# Reshaping an antibody interface with a STAS-like domain

The target was a STAS-like domain-containing protein from Comamonadaceae.

Target sequence: MTTSTFEFHMGKLETKMATRPNGQAFLEDVLVALSLYEEVVIDFADRAPTPSFADQCLGSLAAQLGLTAFKQRVKLKNVSPSARPLVKHVILSRAAIVSPDTAYS

Starting antibody Fv, with heavy (H:) and light (L:) chains each numbered sequentially: VH: QVQLQESGAELMKPGASVKLSCKTSGYTYTSLYIEWLKQRPGHGLEWVGEIYLGNGDTKYNEKFKGRATFTADTSSNMAYMQLSSLTTEDSAIYYCARAITYGILIFPYWGQGTSVTVSS VL: DIVMTQSPSSLSVSAGEKVTLSCKSSQSLLNSKNQKNFLAWYQQKPGQAPKLLIYGASSRYSGVPDRFTGSGSGTDFTLTISSVQAEDLAVYYCQNTLSPVATFGAGTKLELK

The two are predicted to dock like this:
């Protein structure tokens, strides 16, 4: 294995991209992949996650990594156009929560 | 949250066939793939293969090709493994499991195991 | 296939002791780009399915106590239990996670004196 990139294909998932428990399970899978690969690509297959799923997996990931590391290590592709504002909002708002200034508040 | 429920223990005679089942629920990246593993005392764990619940696509460890047959019922999230022409070497505990992905065989989720005993 | 060799085959220890379990692979499991290793450790208690302990040679899976430490690289790996508890009595397996044909060691049985 010579690449540092792992790709998740969301079209191969059994369940809808919905609910916090499903978002948590996916978050754990992504964290394992990030422990083995430098970069993870998440291909949404033109589907839209619900807000609760997106927050639990992508939001929590952004909070854990911070925005800079998230941008470097996590690539999103084929996000349904209708879901792009949600996904962007979740990532940006959750990455801001872990800032050093926010943590002291 | 992720659960795998396997069928009960089987007592079989040589030459018979047995069909083991695995029902899965909950979410993972590989929730549409079911992995099968065999465990015999002294032989450790051996990966038998996998089946994609979405369309029934299979991949077998070459050591087990022709010894086991996987099928699936996508409407019920059921995977099956049939062992035909049983011998005493098929006596084992068989697990179903779910990996992170078929390209990364790390197994965080396991069924409880099904014991198959083949004796004359 | 990658052959995984574990030693010792069994080990008896007293509660509170430090134990070290060895796992060797016939081929390197190292990802040279990021220095991560494709190796996992499992714990199997009597009558139970295996439980994932360590992945990437050194990363503890969720809920695994910090007395379990994975180390090593390339072809030589170690699982260390810093202070053995009664509930740690089990067989421990290492696993190559590099190949689609996953291979496991034969296990090391840990017993309490």
């Amino acid at each position: 294995m010579t690449t540092s990139t792992f790709e998740f294909h969301m079209g191969k998932l059994e369940t809808k991209m919905a609910t916090r428990p499903n978002g948590q399970a996916f978050l754990e899978d992504v964290l394992v992949a990030l422990s083995l690969y430098e970069e993870v690509v998440i291909d949404f297959a033109d589907r839209a996650p619900t807000p609760s799923f997106a927050d639990q997996c992508l939001g929590s990931l952004a909070a854990q990594l911070g925005l800079t590391a998230f941008k470097q290590r996590v690539k999103l592709k084929n996000v349904s156009p209708s879901a792009r504002p949600l996904v962007k909002h979740v990532i940006l708002s959750r990455a801001a929560i872990v800032s050093p200034d926010t943590a002291y508040s | 949250q992720v659960q795998l429920q396997e069928s009960g223990a089987e007592l079989m005679k040589p030459g018979a066939s047995v069909k083991l089942s695995c029902k899965t629920s909950g979410y993972t990246y590989t929730s549409l793939y079911i992995e099968w593993l065999k465990q015999r005392p002294g032989h450790g764990l051996e990966w038998v293969g996998e089946i994609y619940l979405g369309n029934g696509d299979t991949k077998y460890n070459e050591k087990f090709k022709g010894r086991a047959t996987f099928t699936a019922d996508t409407s019920s999230n059921m995977a099956y493994m049939q062992l035909s022409s049983l011998t005493t070497e098929d006596s084992a505990i068989y697990y179903c499991a779910r990996a992170i992905t078929y390209g990364i065989l790390i197994f965080p989720y396991w069924g409880q195991g099904t014991s198959v005993t083949v004796s004359s | 296939d990658i052959v995984m060799t574990q030693s010792p085959s069994s080990l008896s220890v007293s509660a509170g002791e430090k134990v070290t379990l060895s796992c060797k692979s016939s081929q390197s499991l190292l990802n040279s780009k990021n220095q991560k290793n494709f190796l996992a450790w499992y714990q199997q208690k009597p009558g139970q399915a295996p439980k994932l302990l360590i992945y990437g040679a050194s990363s503890r899976y969720s809920g695994v106590p910090d007395r379990f430490t994975g180390s090593g690289s390339g072809t030589d790996f170690t699982l260390t239990i810093s202070s053995v508890q009664a509930e740690d009595l089990a067989v421990y397996y290492c696993q190559n996670t590099l190949s689609p044909v996953a291979t496991f060691g034969a296990g090391t049985k840990l017993e309490l004196k």

Every structure and binding outcome here came from computation, not experiment.

## The heavy-chain loops

The first design was H:Y29W+L:K33R. H:Y29, in CDR-H1, rested on the target's L13 (target residues carry no prefix), while L:K33 grazed T3. The swaps left the predicted hold on the target looser than that of the parent sequence, the best design so far. No reliable binding arrangement emerged. Tryptophan may have been too bulky beside L13, but the arginine could equally have been responsible.

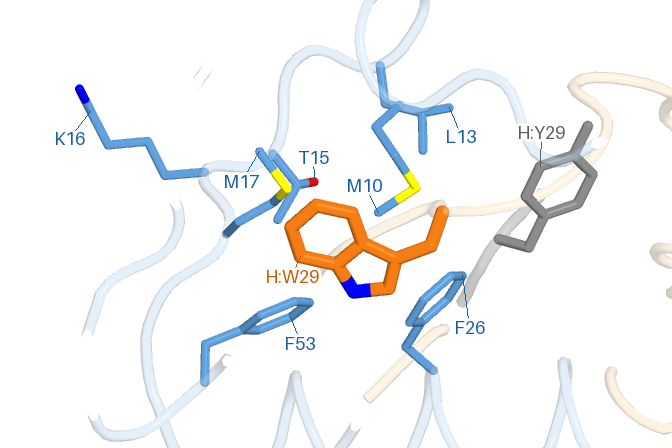
H:Y29W near L13 and F26, with the old side chain in gray, the new one in orange and target residues in blue. Throughout, dashed lines are the polar contacts of just the one model drawn; the text counts only contacts that most of the models share.

H:I106V shortened a CDR-H3 side chain that brushed V32 and L36. In this variant, the modeled hold was weaker, and the complex could not be placed with confidence. Such marginal contacts did little to explain the loss.

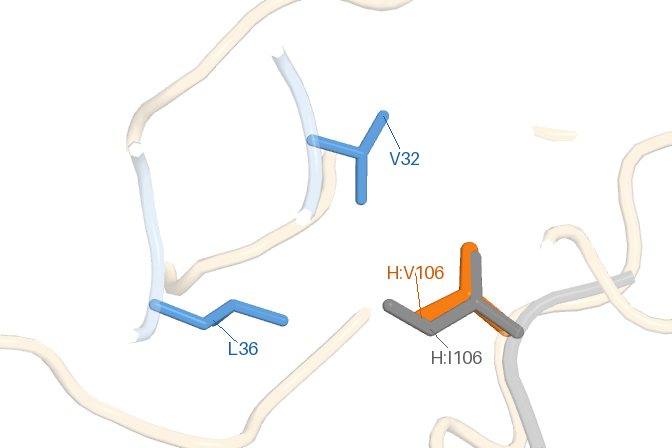
H:I106V beside V32 and L36.

Next came H:S31E+H:Y33V+H:I100P+H:T101S. H:S31 and H:Y33 skimmed L13 and K12, respectively; H:I100 lay against D29 and V32, and H:T101 against F6. With these swaps, the predicted association improved, and the design became the parent sequence. The antibody shifted: H:P100 and H:S101 kept their predecessors' partners, H:E31 approached K12, H:V33 stood clear, and H:I106 settled onto V32 and L36. That closer hydrophobic fit may have outweighed the approach of L:K36 to the similarly charged R73.

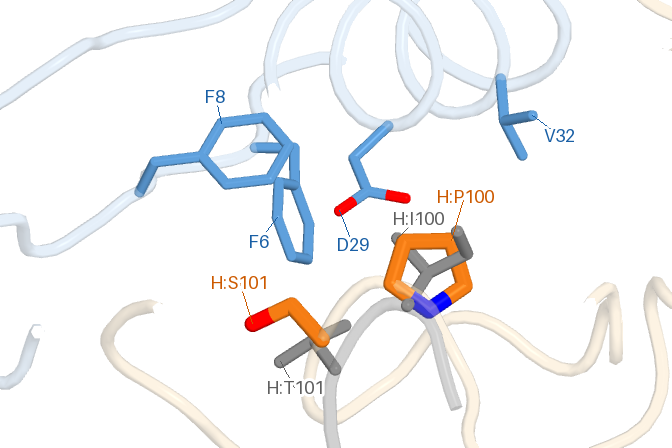
H:I100P and H:T101S with F6, F8, D29 and V32.

H:E31S+H:V33Y+H:Y52D+H:P100I reversed three of those swaps and added an aspartate in CDR-H2. H:P100 had touched D29 and V32, H:E31 had grazed K12, and the other two had no lasting partners. The modeled complex suggested essentially unchanged binding, so the parent sequence stayed. Isoleucine covered the same surface as proline. H:Y29 and H:T30 gained contacts with M10 and F8, perhaps offsetting the separation of H:I106 from L36.

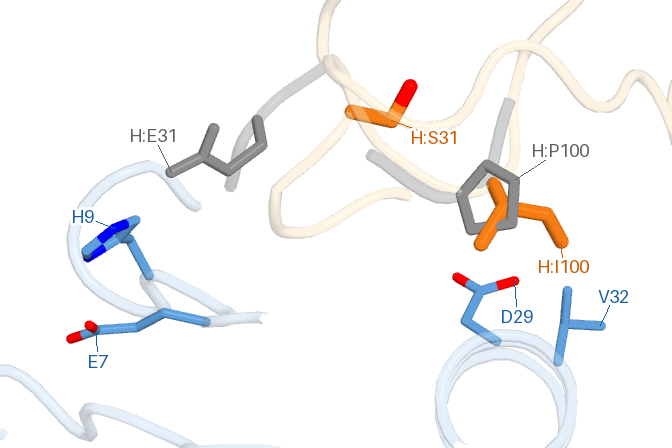
H:P100I and H:E31S with E7, H9, D29 and V32.

## The surface around S35 and L36

L:Q35K+L:S59N changed CDR-L1 and CDR-L2 residues that had no consistent contact with the target. Of the parent sequence and this variant, the better predicted binder was the variant, which was carried forward. L:N59 just reached S35, L:K35 had no partner, and the backbone of H:Y27 gained a hydrogen bond to N22. Any benefit was probably indirect.

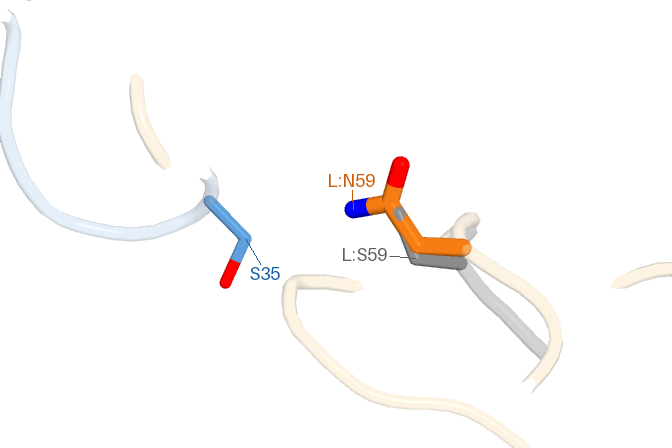
L:S59N beside S35.

In H:V33W+H:P100I+H:Y102E+L:N59T, the outgoing H:P100 sat against D29 and V32, H:Y102 brushed F6, L:N59 brushed S35, and H:V33 was free. The swaps left the computed hold looser, and they were dropped. H:I100 and H:E102 preserved the old contacts, while H:W33 and L:T59 engaged nothing. H:Y27 lost its bond to N22 and H:I106 left V32 and L36, suggesting a less snug fit.

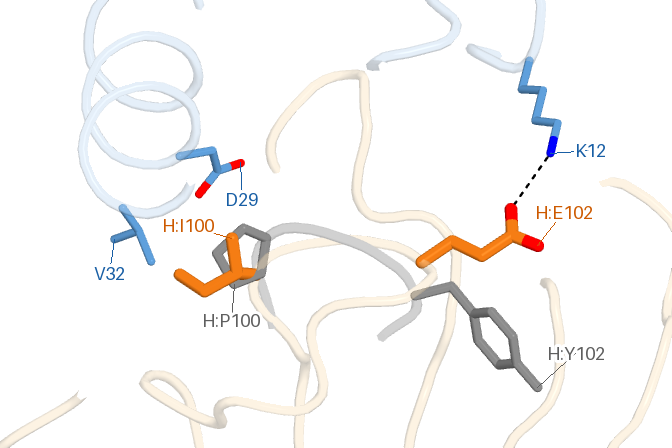
H:P100I and H:Y102E with K12, D29 and V32.

L:K36R+L:F38I altered CDR-L1, where L:K36 lay along S35, L36 and Y37, close to R73, and L:F38 met M1 and L36. In this variant, the predicted hold was about the same, and the parent sequence was retained. Arginine formed a salt bridge with E38 but remained near R73, while the smaller isoleucine scarcely reached L36. Reduced packing and lost hydrogen bonds, from H:Y27 to N22 and H:Y109 to E28, may have canceled the gain.

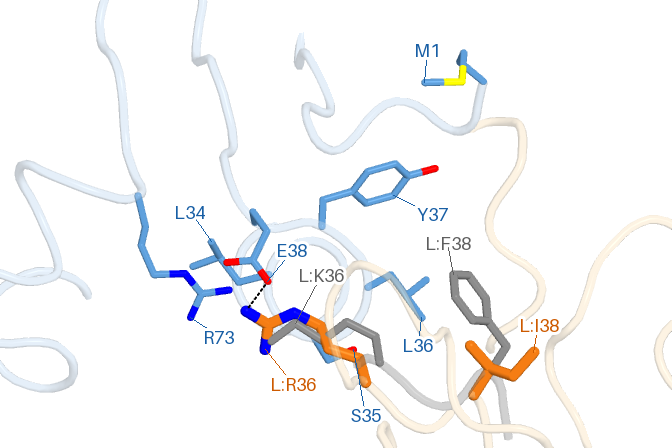
L:K36R and L:F38I among M1, S35, L36, Y37, E38 and R73.

L:N31S trimmed a residue that only skimmed M1. With this swap, the modeled association improved, giving a new parent sequence. Serine made no lasting contact, H:Y27 lost its bond to N22, and L:N34 left E38. The contacts did not explain the improvement.

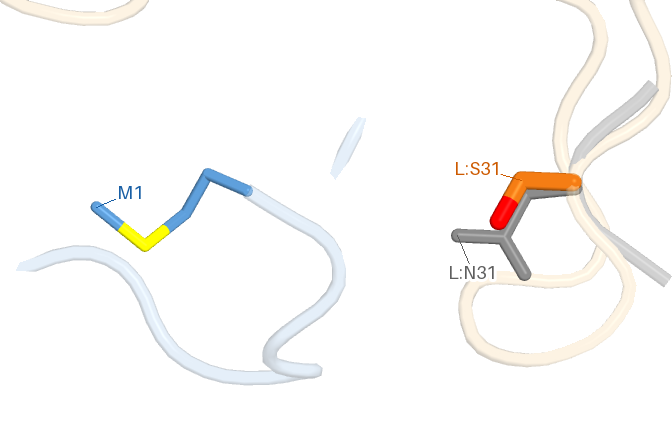
L:N31S near M1.

The next design was H:I106S+L:N34L+L:Y55L+L:T97M. H:I106 covered V32 and L36, and L:N34 hydrogen-bonded to the backbones of T3 and L36. The framework residue L:Y55 spanned L31, V32 and S35, while L:T97 grazed L36. The modeled complex suggested much looser binding, and the design was discarded. H:S106 hardly reached V32, L:L55 lost L31, and L:L34 lay against S4 and Y37 with a side chain incapable of hydrogen bonding. CDR-H1 also lost contacts, including the backbone bond from H:T28 to E14. These losses probably outweighed the gains, such as L:M97 resting on L36.

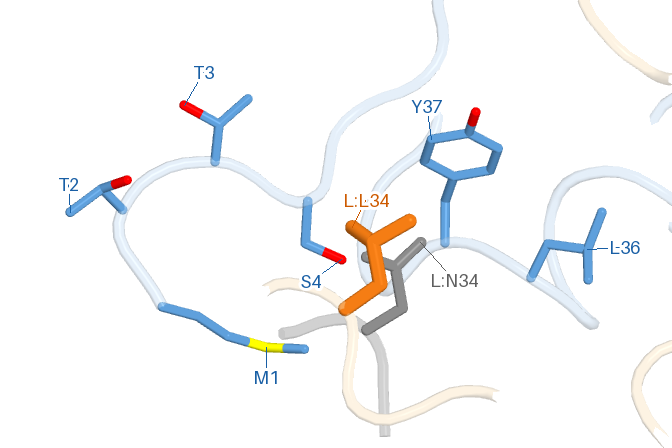
L:N34L among M1, T3, S4, L36 and Y37.

## The segment from F6 to E14

H:Y29T+H:I106V replaced a tyrosine lying on K12 and L13 and an isoleucine lying on V32 and L36. Of the two sequences, the better predicted binder was the variant, which became the parent sequence. H:T29 kept L13 and hydrogen-bonded to the K12 backbone; H:V106 kept only V32, and H:I104 also left L36. Threonine plausibly suited this site by offering both a methyl group and a hydroxyl. Valine had fared worse alone in the starting design, so its effect appeared to depend on context.

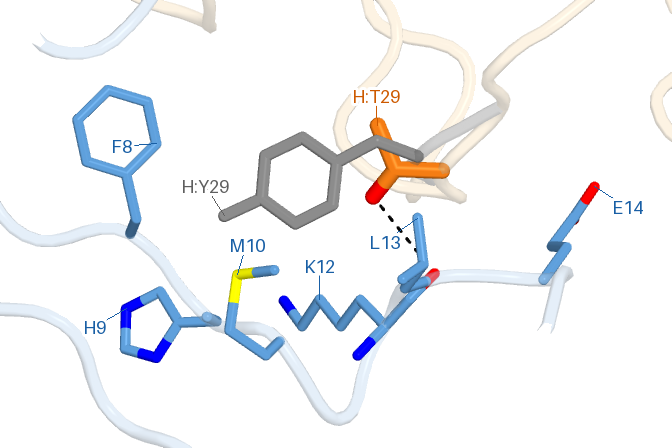
H:Y29T beside M10, K12, L13 and E14.

H:S101E+L:T97V+L:V101P changed a serine touching F6, a threonine grazing L36 and a CDR-L3 valine with no partner. The swaps left the predicted hold tighter and were kept. H:E101 reached both F6 and F8 and hydrogen-bonded to the H9 backbone, while the light-chain contacts at the swapped sites were unchanged. H:T29 gained M10 and F53 as H:Y27 left L13, A25 and F26. Glutamate's reach may have helped, though it was not tested alone.

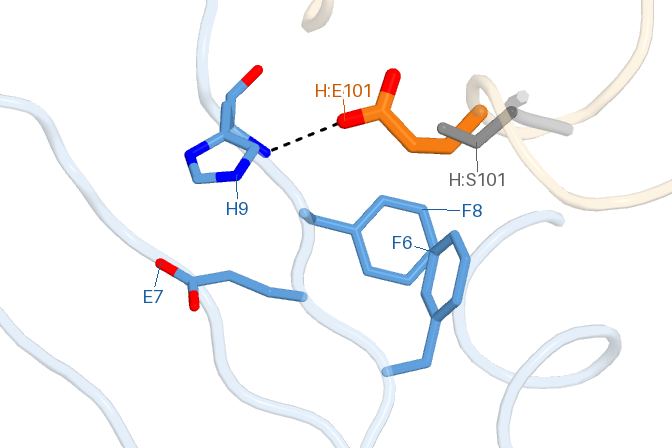
H:S101E alongside F6, E7, F8 and H9.

H:E101S+H:P108Q removed that glutamate from F6, F8 and H9 and replaced a CDR-H3 proline that had no steady contact. In this variant, the computed hold was essentially unchanged, so the parent sequence stood. H:S101 touched only F6, but H:Q108 hydrogen-bonded to D29 and leaned on V32. H:Y27 regained its partners while H:T29 gave up M10 and F53. One set of interactions seemed to substitute for the other.

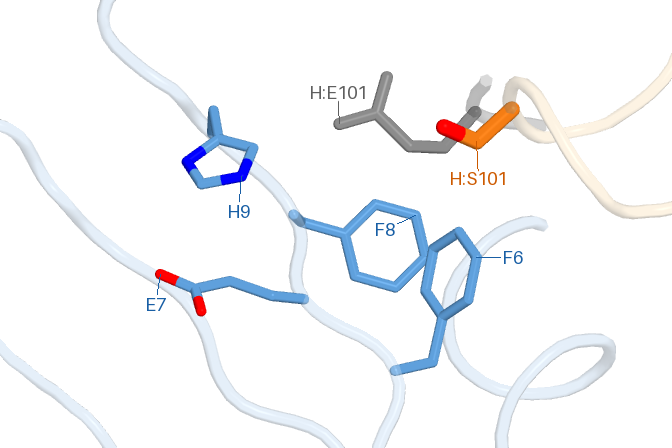
H:E101S alongside F6, E7, F8 and H9.

## The helix bearing E28 and V32

In H:E31N+L:G56P+L:Y61V+L:S62N, the outgoing L:Y61 and L:S62 both lay against E28 and hydrogen-bonded to it. H:E31 skimmed K12, and L:G56 skimmed S35 and L36. With these swaps, the predicted association deteriorated sharply, and they were rejected. No trustworthy arrangement was found. Losing the hydroxyls that met the E28 carboxylate was a plausible cause, as was stiffening CDR-L2 with proline.

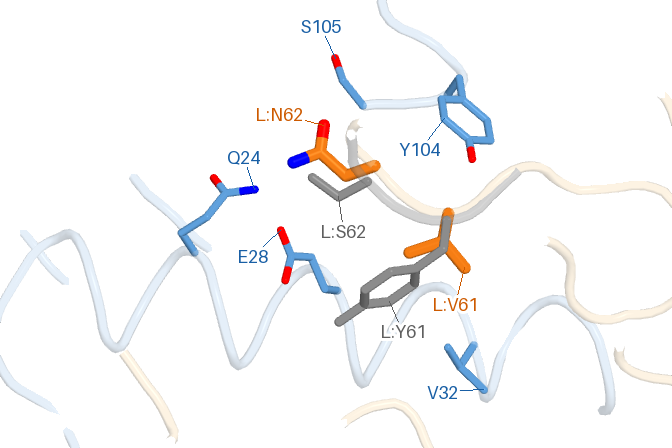
L:S62N and L:Y61V near Q24, E28 and V32, with the variant superimposed on the earlier design's pose.

H:A99G+H:E101S+H:P108Q+L:L30Y revisited an earlier pair with two additions. Of the outgoing residues, only H:E101 engaged the target, at F6, F8 and H9. The modeled complex suggested tighter binding, and this design became the parent sequence. H:S101 again touched F6, H:Q108 met D29 and V32, and H:Y27 returned to L13, A25 and F26. H:T29 left M10 and F53, and H:R98 lost a salt bridge with D29. Because the pair alone had been neutral, H:G99, L:Y30 or both probably helped, perhaps through loop shape, since neither contacted the target.

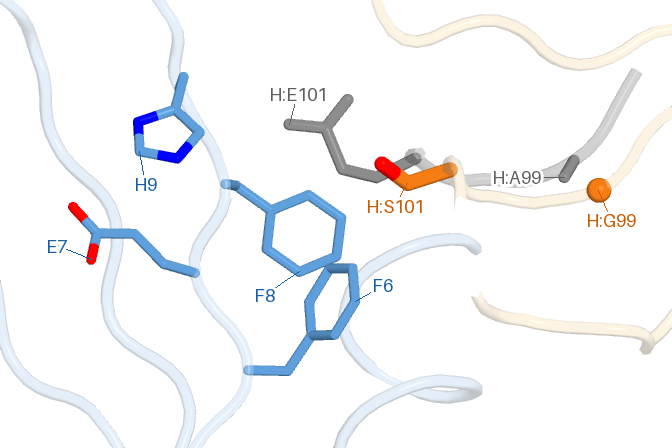
H:E101S and H:A99G near F6, E7, F8 and H9.

L:K35H+L:Y55K replaced a lysine that now formed a salt bridge with E38 and the tyrosine spanning L31, V32 and S35. Neither this variant nor the parent sequence was clearly the better predicted binder, so the swaps were not kept. Histidine hydrogen-bonded to E38, and L:K55 preserved the tyrosine's partners, presumably through its long aliphatic stem. H:R98 recovered its salt bridge with D29 and L:N59 settled against S35, without evident net benefit.

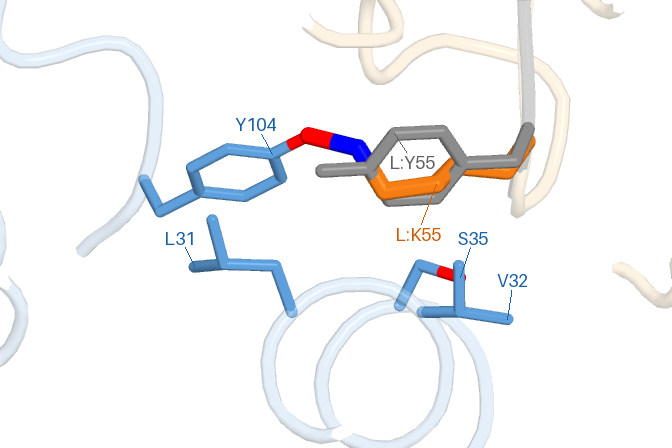
L:Y55K beside L31, V32 and S35.

## The interface as a whole

The best design was the one produced by H:A99G+H:E101S+H:P108Q+L:L30Y. It was confidently modeled and predicted to bind far better than the starting antibody.

Final sequence: VH: QVQLQESGAELMKPGASVKLSCKTSGYTTTELVIEWLKQRPGHGLEWVGEIYLGNGDTKYNEKFKGRATFTADTSSNMAYMQLSSLTTEDSAIYYCARGPSYGILVFQYWGQGTSVTVSS VL: DIVMTQSPSSLSVSAGEKVTLSCKSSQSLYSSKNKKNFLAWYQQKPGQAPKLLIYGASNRYSGVPDRFTGSGSGTDFTLTISSVQAEDLAVYYCQNVLSPPATFGAGTKLELK

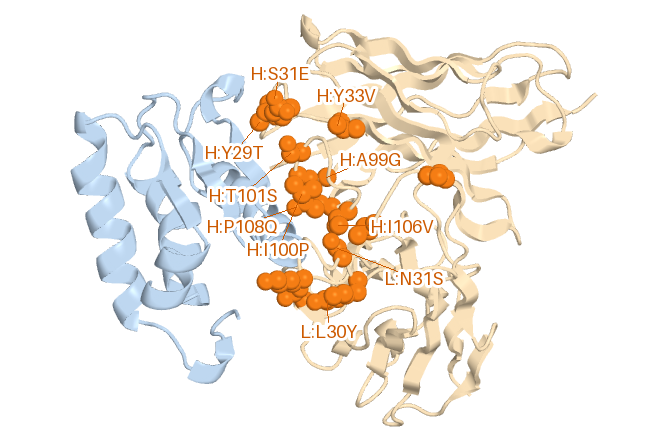
The final complex, with the target in pale blue, the antibody in pale orange and side chains differing from the start as orange spheres.

The predictions favored nonpolar cover for the helical surface around V32, supplied by proline or isoleucine at H:100, valine or isoleucine at H:106, and a long side chain at L:55. L:F38 covered L36, and H:I104 joined serine or glutamate at H:101 against F6. In CDR-H1, the favored design had an aromatic H:Y27 against L13, A25 and F26, a compact H:T29 on L13, and backbone bonds from H:T28 and H:T30 to E14 and K12.

The favored polar groups matched the target's charges: hydroxyls at L:Y61, L:S62 and H:Y109 for E28, an amide at H:Q108 for D29, lysine or histidine at L:35 for E38, and H:E31 for K12. The amide of L:N34 bonded to the L36 backbone.

The predictions argued against stripping hydrogen-bonding groups from L:34 or the E28 site, and against serine at H:106, tryptophan at H:29 or proline at L:56. Each warning came from combined swaps, however, so none was established individually.